Antibody mutations at the strand surface of a 2Fe-2S ferredoxin-type protein

The antibody Fv covered a patch of strands and adjoining loops on its target, a 2Fe-2S ferredoxin-type domain-containing protein from Bacilli. On this surface, arginines and a glutamate lay beside nonpolar side chains and exposed backbone. The structures and binding outcomes here were all predicted, with no affinity measurements behind them.

Target sequence: MKNDKVAIRFQPQRTEIAIERGSTILDAALLGKVTLSHKCGGHGSCGTCKVIVDSKTTLEPPNLLEHRHLAEAQLGMGYRLACQCQLTGPATVQVPEDPLRRVVRELLAAMRETDKANMTD

Starting antibody: VH: QVQLVQSGAEVKKPGASVKVSCKASGYTFTDYLMHWVRQAPGQGLEWMGYIDPESGDTKYHQNFKDRVTMTRDTSISTAYMELSRLRSDDTAVYYCARGDFEPSPFSSMGYWGQGTTVTVSS VL: DIVMSQSPSSLSASVGDRVTITCKSSQSLYSSKGGINRLAWYQQKPGKSPKLLIYWADRLESGVPDRFSGSGSGTDFTLTISSLQPEDFATYYCQQSRNGVTFGQGTKLEIK

Here is the predicted structure of the unmutated complex.
């Protein structure tokens, strides 16, 4: 079988990678130098390699490890474990913001809305 | 966050050269190709070529091959496009744009500089 | 070069209208090295840089409203705006990246 490659795009970085069919999302992230937590080295035991898969991306249903590490609400929003998702076609994947950086960003956004409300043109 | 900031507007006479700079920030400069695209007044977008900032390798569209030179300085994350022997029909806005698909040399371009207006008149 | 032809060159529409813009290429844009069509759509407003709307012919770029959609494959592609908003009046370009880079000539969308 010839080497089939599939395209994957990571957001928000806008990094596109072509990788062998059957590779994991984590494999693609490493190849593309996309920062993604994987404290257990990709074994699925830690649950840190969370990504959000867009609706046009086809993947196998979540496996037992994914159900153990992801709440049903998260699975419903498209969360998956990058180390457990094998690519079978073109994929678009959102890399979640670090929780600490998200809190800071949300705080700064709230401060801007307060400043905007206090200022008139 | 990714930002591409270009040098300011230029007014040139026919026969002169112009060198436009594009300073990148918010990403690893050497990991993505930098494209240059121009737009004459009231006209569409015209691809000029790219530079690979890691190697310095370039590819130019045939229409510009004899007059364009693309370079970069990785120490300040800046790409340059120089166009020589300017003519009045080189009057345009010149954009740098980061390629989105690595390692492929051709991709969509998700990040664009603000544009540099170059006016060539006698 | 792969030639890109857009249709129409200009069109007038009202807020709330459904708008369709087409793009045809002289060669197939499908790439087996990813299973994708290498076609993108851009929006450009006067005095501004182009903004990427759609990549891979039918994937919506982050931050782009879902009233924009792309479809098509091979040589025939369509950009659709399902319910036109005041901020959507602009010029739209398709772009191929299958072999080199070529833009369509643009479609100017004006308020009726």

The prefixes H: and L: mark the antibody's heavy and light chains, and target residues have no prefix. Numbering is sequential along each chain and follows no antibody scheme. Each design was made from, and compared with, the parent sequence, meaning the best one up to that point.

The first design carried L:K33W in CDR-L1, where the lysine only grazed K5 and A18. Predicted affinity fell sharply. No reliable bound structure emerged, and the lysine's faint contacts did not explain so large a loss.

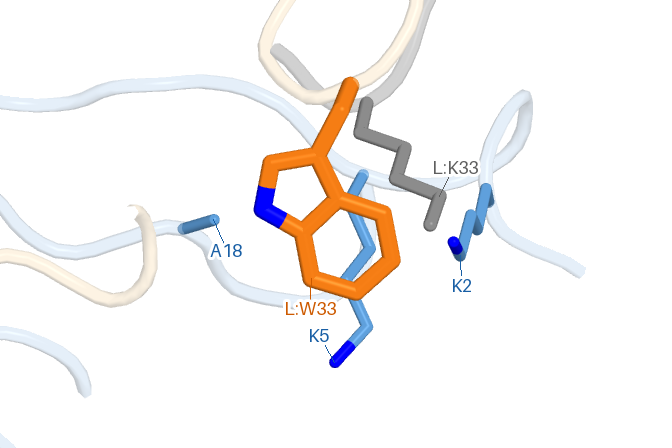
L:K33W is shown near K2, K5 and A18, with the old side chain gray, the new one orange and target residues blue. These views use one predicted model apiece and draw its polar contacts as dashes; the text goes by what most predictions agree on, which may be fewer bonds.

L:E61Q changed a CDR-L2 glutamate that formed salt bridges with R9 and R14 and a hydrogen bond to Q11. The design came out far behind in the prediction, with no dependable placement on the target. Glutamine has a similar shape and can still hydrogen-bond, so the negative charge was probably what mattered.

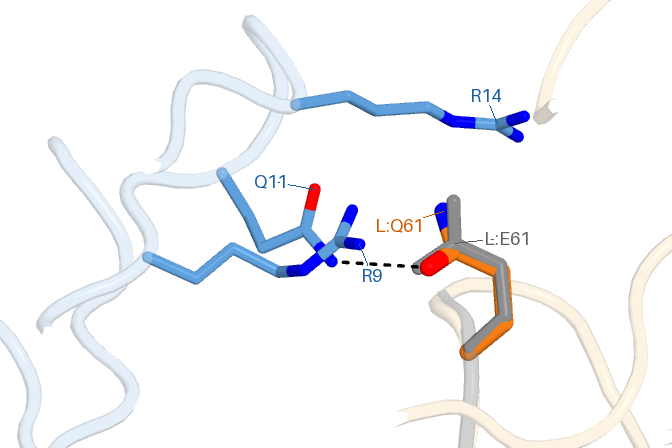
L:E61Q is shown with R9, Q11 and R14.

H:D100E + L:W56Y altered a CDR-H3 aspartate that paired with R9 and lay against R14, along with a CDR-L2 tryptophan that covered A7, I8, R9, E16, P90 and A91 and hydrogen-bonded to E16. By the model, this antibody was much less likely to bind. Its position was uncertain. A smaller ring may have covered too little, or a longer acid may have fitted poorly.

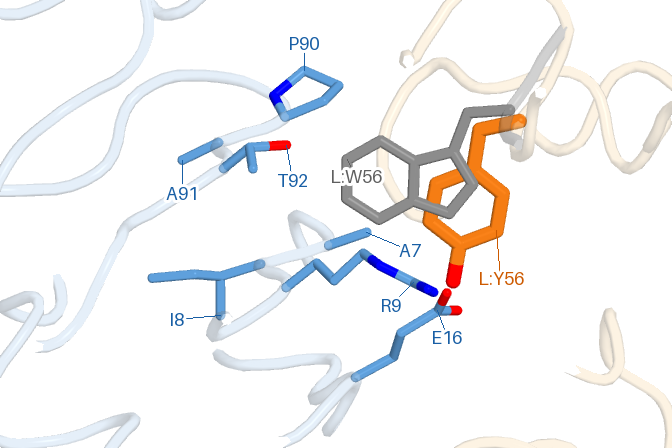
L:W56Y is overlaid on the parent structure beside A7, I8, R9, E16, P90, A91 and T92.

L:W56I replaced the same broadly packed tryptophan on its own. Predicted affinity dropped steeply, and no clear binding mode remained. Isoleucine is also hydrophobic, but it presumably could not spread across the strands as a flat indole ring could.

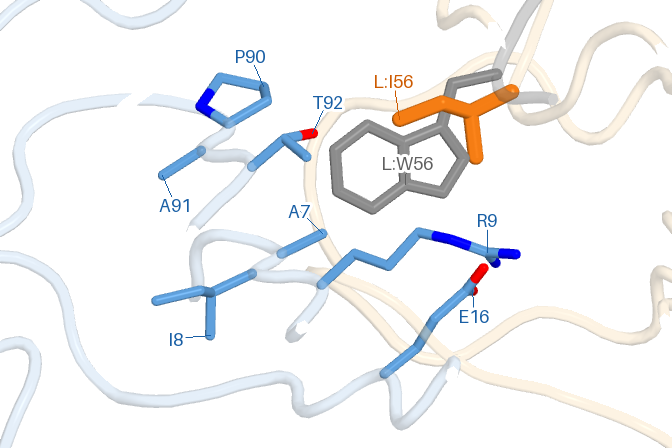
L:W56I is overlaid on the parent structure beside A7, I8, R9, E16, P90, A91 and T92.

L:R38F exchanged a CDR-L1 arginine that had no lasting contact with the target. The design came out about level in the prediction and was not kept. Phenylalanine made no lasting contact either, which may explain the tolerance. Elsewhere, H:R98 lost its hydrogen bond to the Q13 backbone.

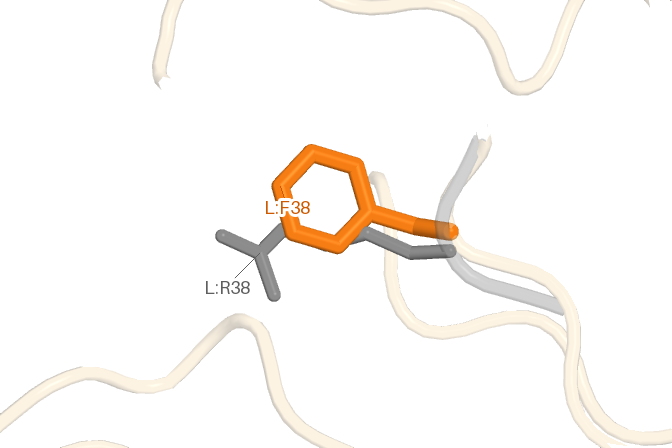
L:R38F is shown with no target residue near enough to draw.

H:D31N + L:R59I changed a CDR-H1 aspartate with no consistent partner and a CDR-L2 arginine that rested on K56 and hydrogen-bonded to T92 and the P90 backbone. The model rated binding far less likely and could not settle on a complex. Isoleucine's inability to make those hydrogen bonds was a plausible cause, although neither mutation was tested alone.

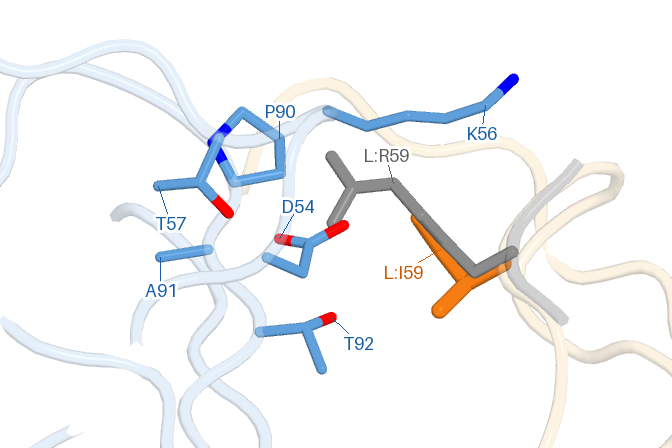
L:R59I is placed on the parent structure among D54, K56, T57, P90, A91 and T92.

H:E102H replaced a CDR-H3 glutamate that brushed E16. Predicted affinity rose, and this became the parent sequence. The histidine touched E16 and I17 only lightly, so the benefit may have come from removing a negative charge near E16.

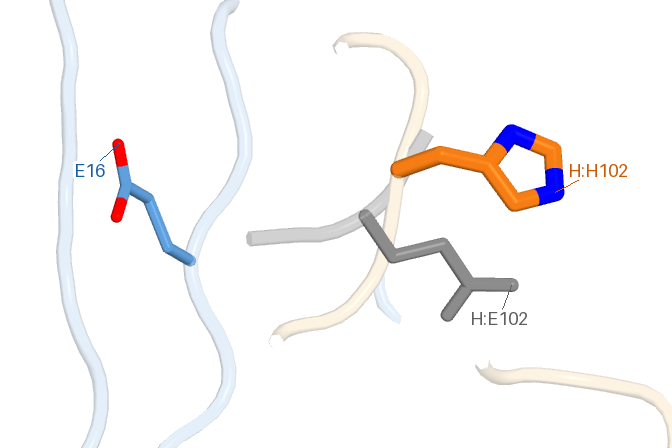
H:E102H is shown next to E16.

H:G110P + L:E61A changed a CDR-H3 glycine whose backbone hydrogen-bonded to R14, together with the glutamate that engaged R9, Q11 and R14. The pair finished far behind in the prediction, without a trustworthy bound structure. Losing the charge could have been enough, as L:E61Q suggested, but proline might also have distorted the loop.

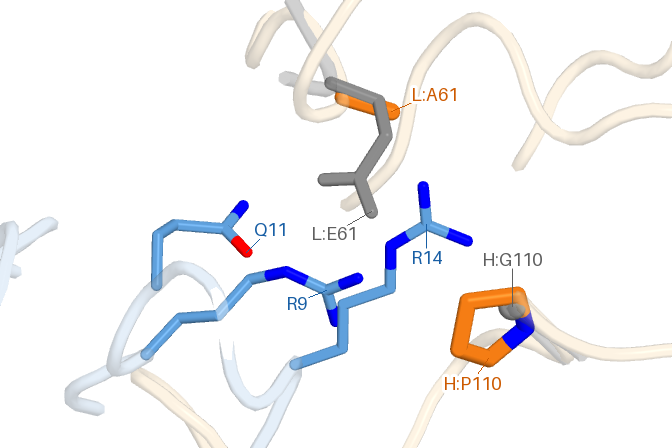
H:G110P + L:E61A is overlaid on the parent structure with R9, Q11 and R14.

In H:D100H + L:R59L, the aspartate had paired with R9 while lying against the like-charged E16, and the arginine had contacted K56, P90 and T92. There was a large fall in predicted affinity, and the antibody could not be placed reliably. Both mutations removed side chains that made polar contacts, so either could have been responsible.

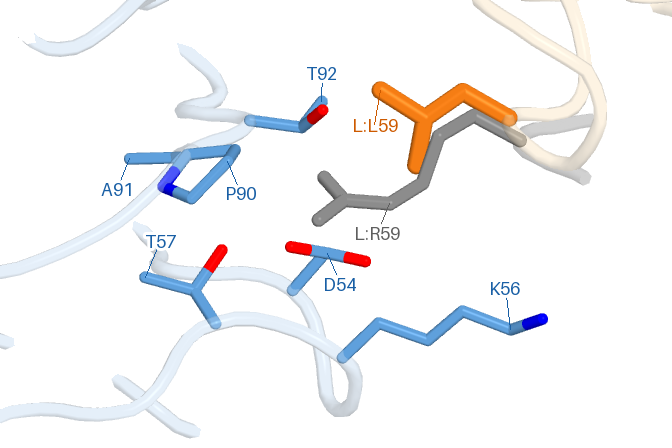
L:R59L is placed on the parent structure among D54, K56, T57, P90, A91 and T92.

L:Y55D changed a framework tyrosine that leaned on R9 and hydrogen-bonded to T92. It came out ahead in the prediction and joined H:E102H in the parent sequence. The aspartate formed salt bridges with R9 and R14, while H:S108 gained a hydrogen bond to R14 and L:D58 settled against K56. Another acid apparently suited these arginines better than an aromatic ring did.

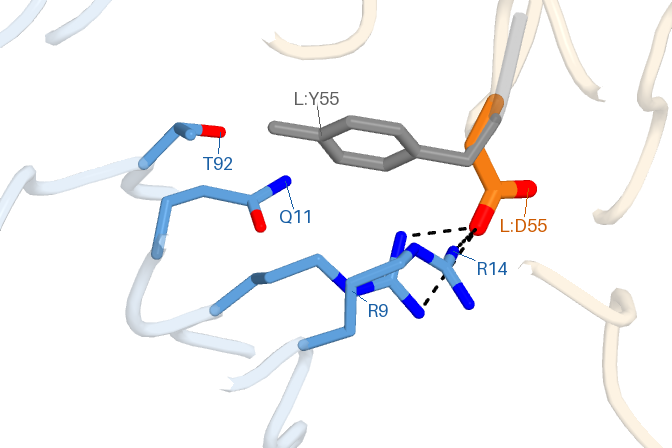
L:Y55D is shown with R9, Q11, R14 and T92.

H:R98E + L:G35H replaced a CDR-H3 arginine hydrogen-bonded to the Q13 backbone and a CDR-L1 glycine that skimmed N3 and P90. Predicted affinity held roughly steady, and the parent sequence stayed. H:E98 had no regular partner, whereas L:H35 hydrogen-bonded to D4 and lay against P90. H:Y32 gained contact with Q13 and H:F101 with the R14 backbone, but H:F101 left I17 and G32, and H:D31 lost a salt bridge to the target's K33. The gains and losses may have cancelled.

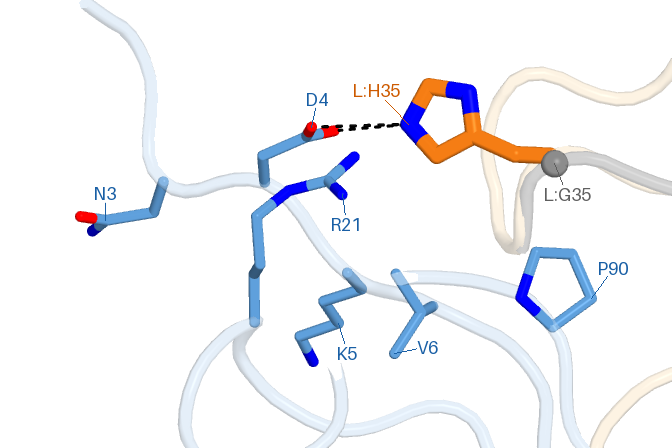
L:G35H is shown with N3, D4, K5, V6, R21 and P90.

L:R59G removed the side chain that now formed a salt bridge with D54 besides contacting K56, P90 and T92. Binding became much less likely by the model, which found no convincing complex. Together with the isoleucine and leucine designs, this single mutation suggested a need for arginine's reach and charged, hydrogen-bonding tip.

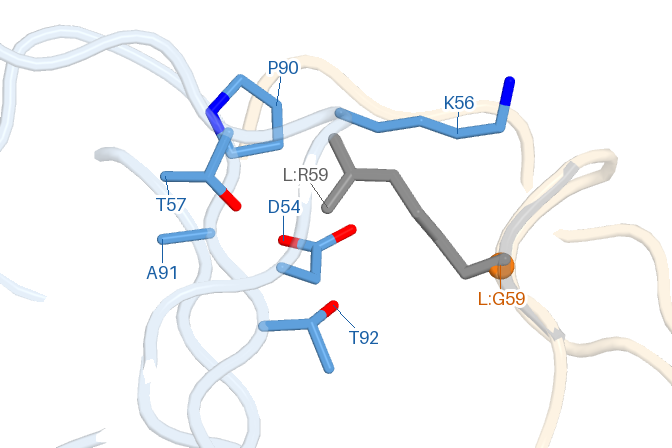
L:R59G is placed on the parent structure among D54, K56, T57, P90, A91 and T92.

H:D31E + L:D55W changed the aspartate paired with the target's K33 and the one paired with R9 and R14. The prediction put it far behind. H:E31 made no lasting contact, and L:W55 lay against R9 and T92 without the salt bridges. H:Y32 and H:F101 gained bonds to the target backbone but lost contacts with T15, I17 and G32. Losing the acid beside the arginines probably contributed, though its share was not isolated.

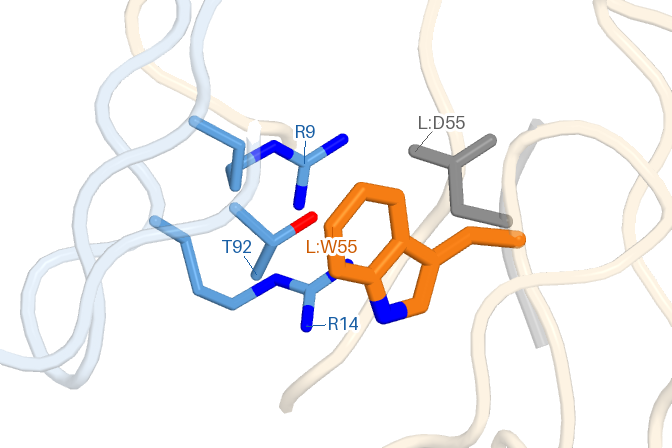
L:D55W is shown with R9, R14 and T92.

H:L33N + H:F101K altered a CDR-H1 leucine with no persistent target contact and a CDR-H3 phenylalanine nestled against T15, I17, G32 and K33. Predicted affinity rose, and both mutations were kept. H:N33 also lacked a partner, while H:K101 rested on T15 and made backbone-to-backbone hydrogen bonds with R14 and E16. H:Y32 switched its hydrogen bond from T15 to the Q13 backbone, and the H:D31 salt bridge and the L:W56 hydrogen bond to E16 disappeared. Closer backbone pairing along the strand may have helped, but neither mutation could be credited separately.

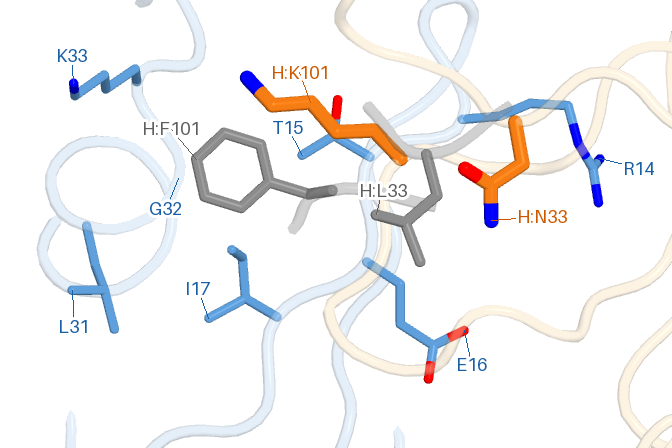
H:L33N + H:F101K is shown with R14, T15, E16, I17, L31, G32 and K33.

The best design overall was H:L33N + H:F101K + H:E102H + L:Y55D. It came out far ahead of the starting antibody in the prediction, with a confidently modelled interface.

Final antibody: VH: QVQLVQSGAEVKKPGASVKVSCKASGYTFTDYNMHWVRQAPGQGLEWMGYIDPESGDTKYHQNFKDRVTMTRDTSISTAYMELSRLRSDDTAVYYCARGDKHPSPFSSMGYWGQGTTVTVSS VL: DIVMSQSPSSLSASVGDRVTITCKSSQSLYSSKGGINRLAWYQQKPGKSPKLLIDWADRLESGVPDRFSGSGSGTDFTLTISSLQPEDFATYYCQQSRNGVTFGQGTKLEIK

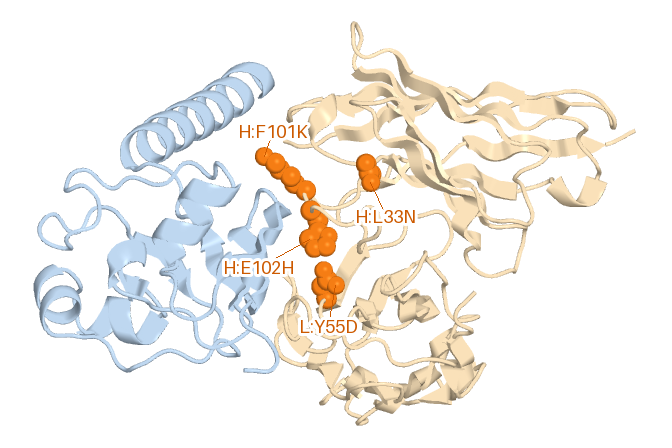
The whole final complex is shown with the target pale blue, the antibody pale orange and the mutated side chains as orange spheres.

Overall, the predictions favored acids at L:55 and L:61 facing R9 and R14, a broad tryptophan ring at L:56 over the strands, and arginine at L:59 reaching toward K56 and the P90 backbone. In CDR-H3, they preferred histidine to glutamate at H:102 near E16. The best model also kept H:D100 against R14 and paired the H:K101 backbone with the target strand, although neither position was tested alone. The changes to avoid, by these predictions, were neutralizing the acids facing the arginines, shrinking L:W56, stripping the polar side chain from L:R59 and putting tryptophan at L:33.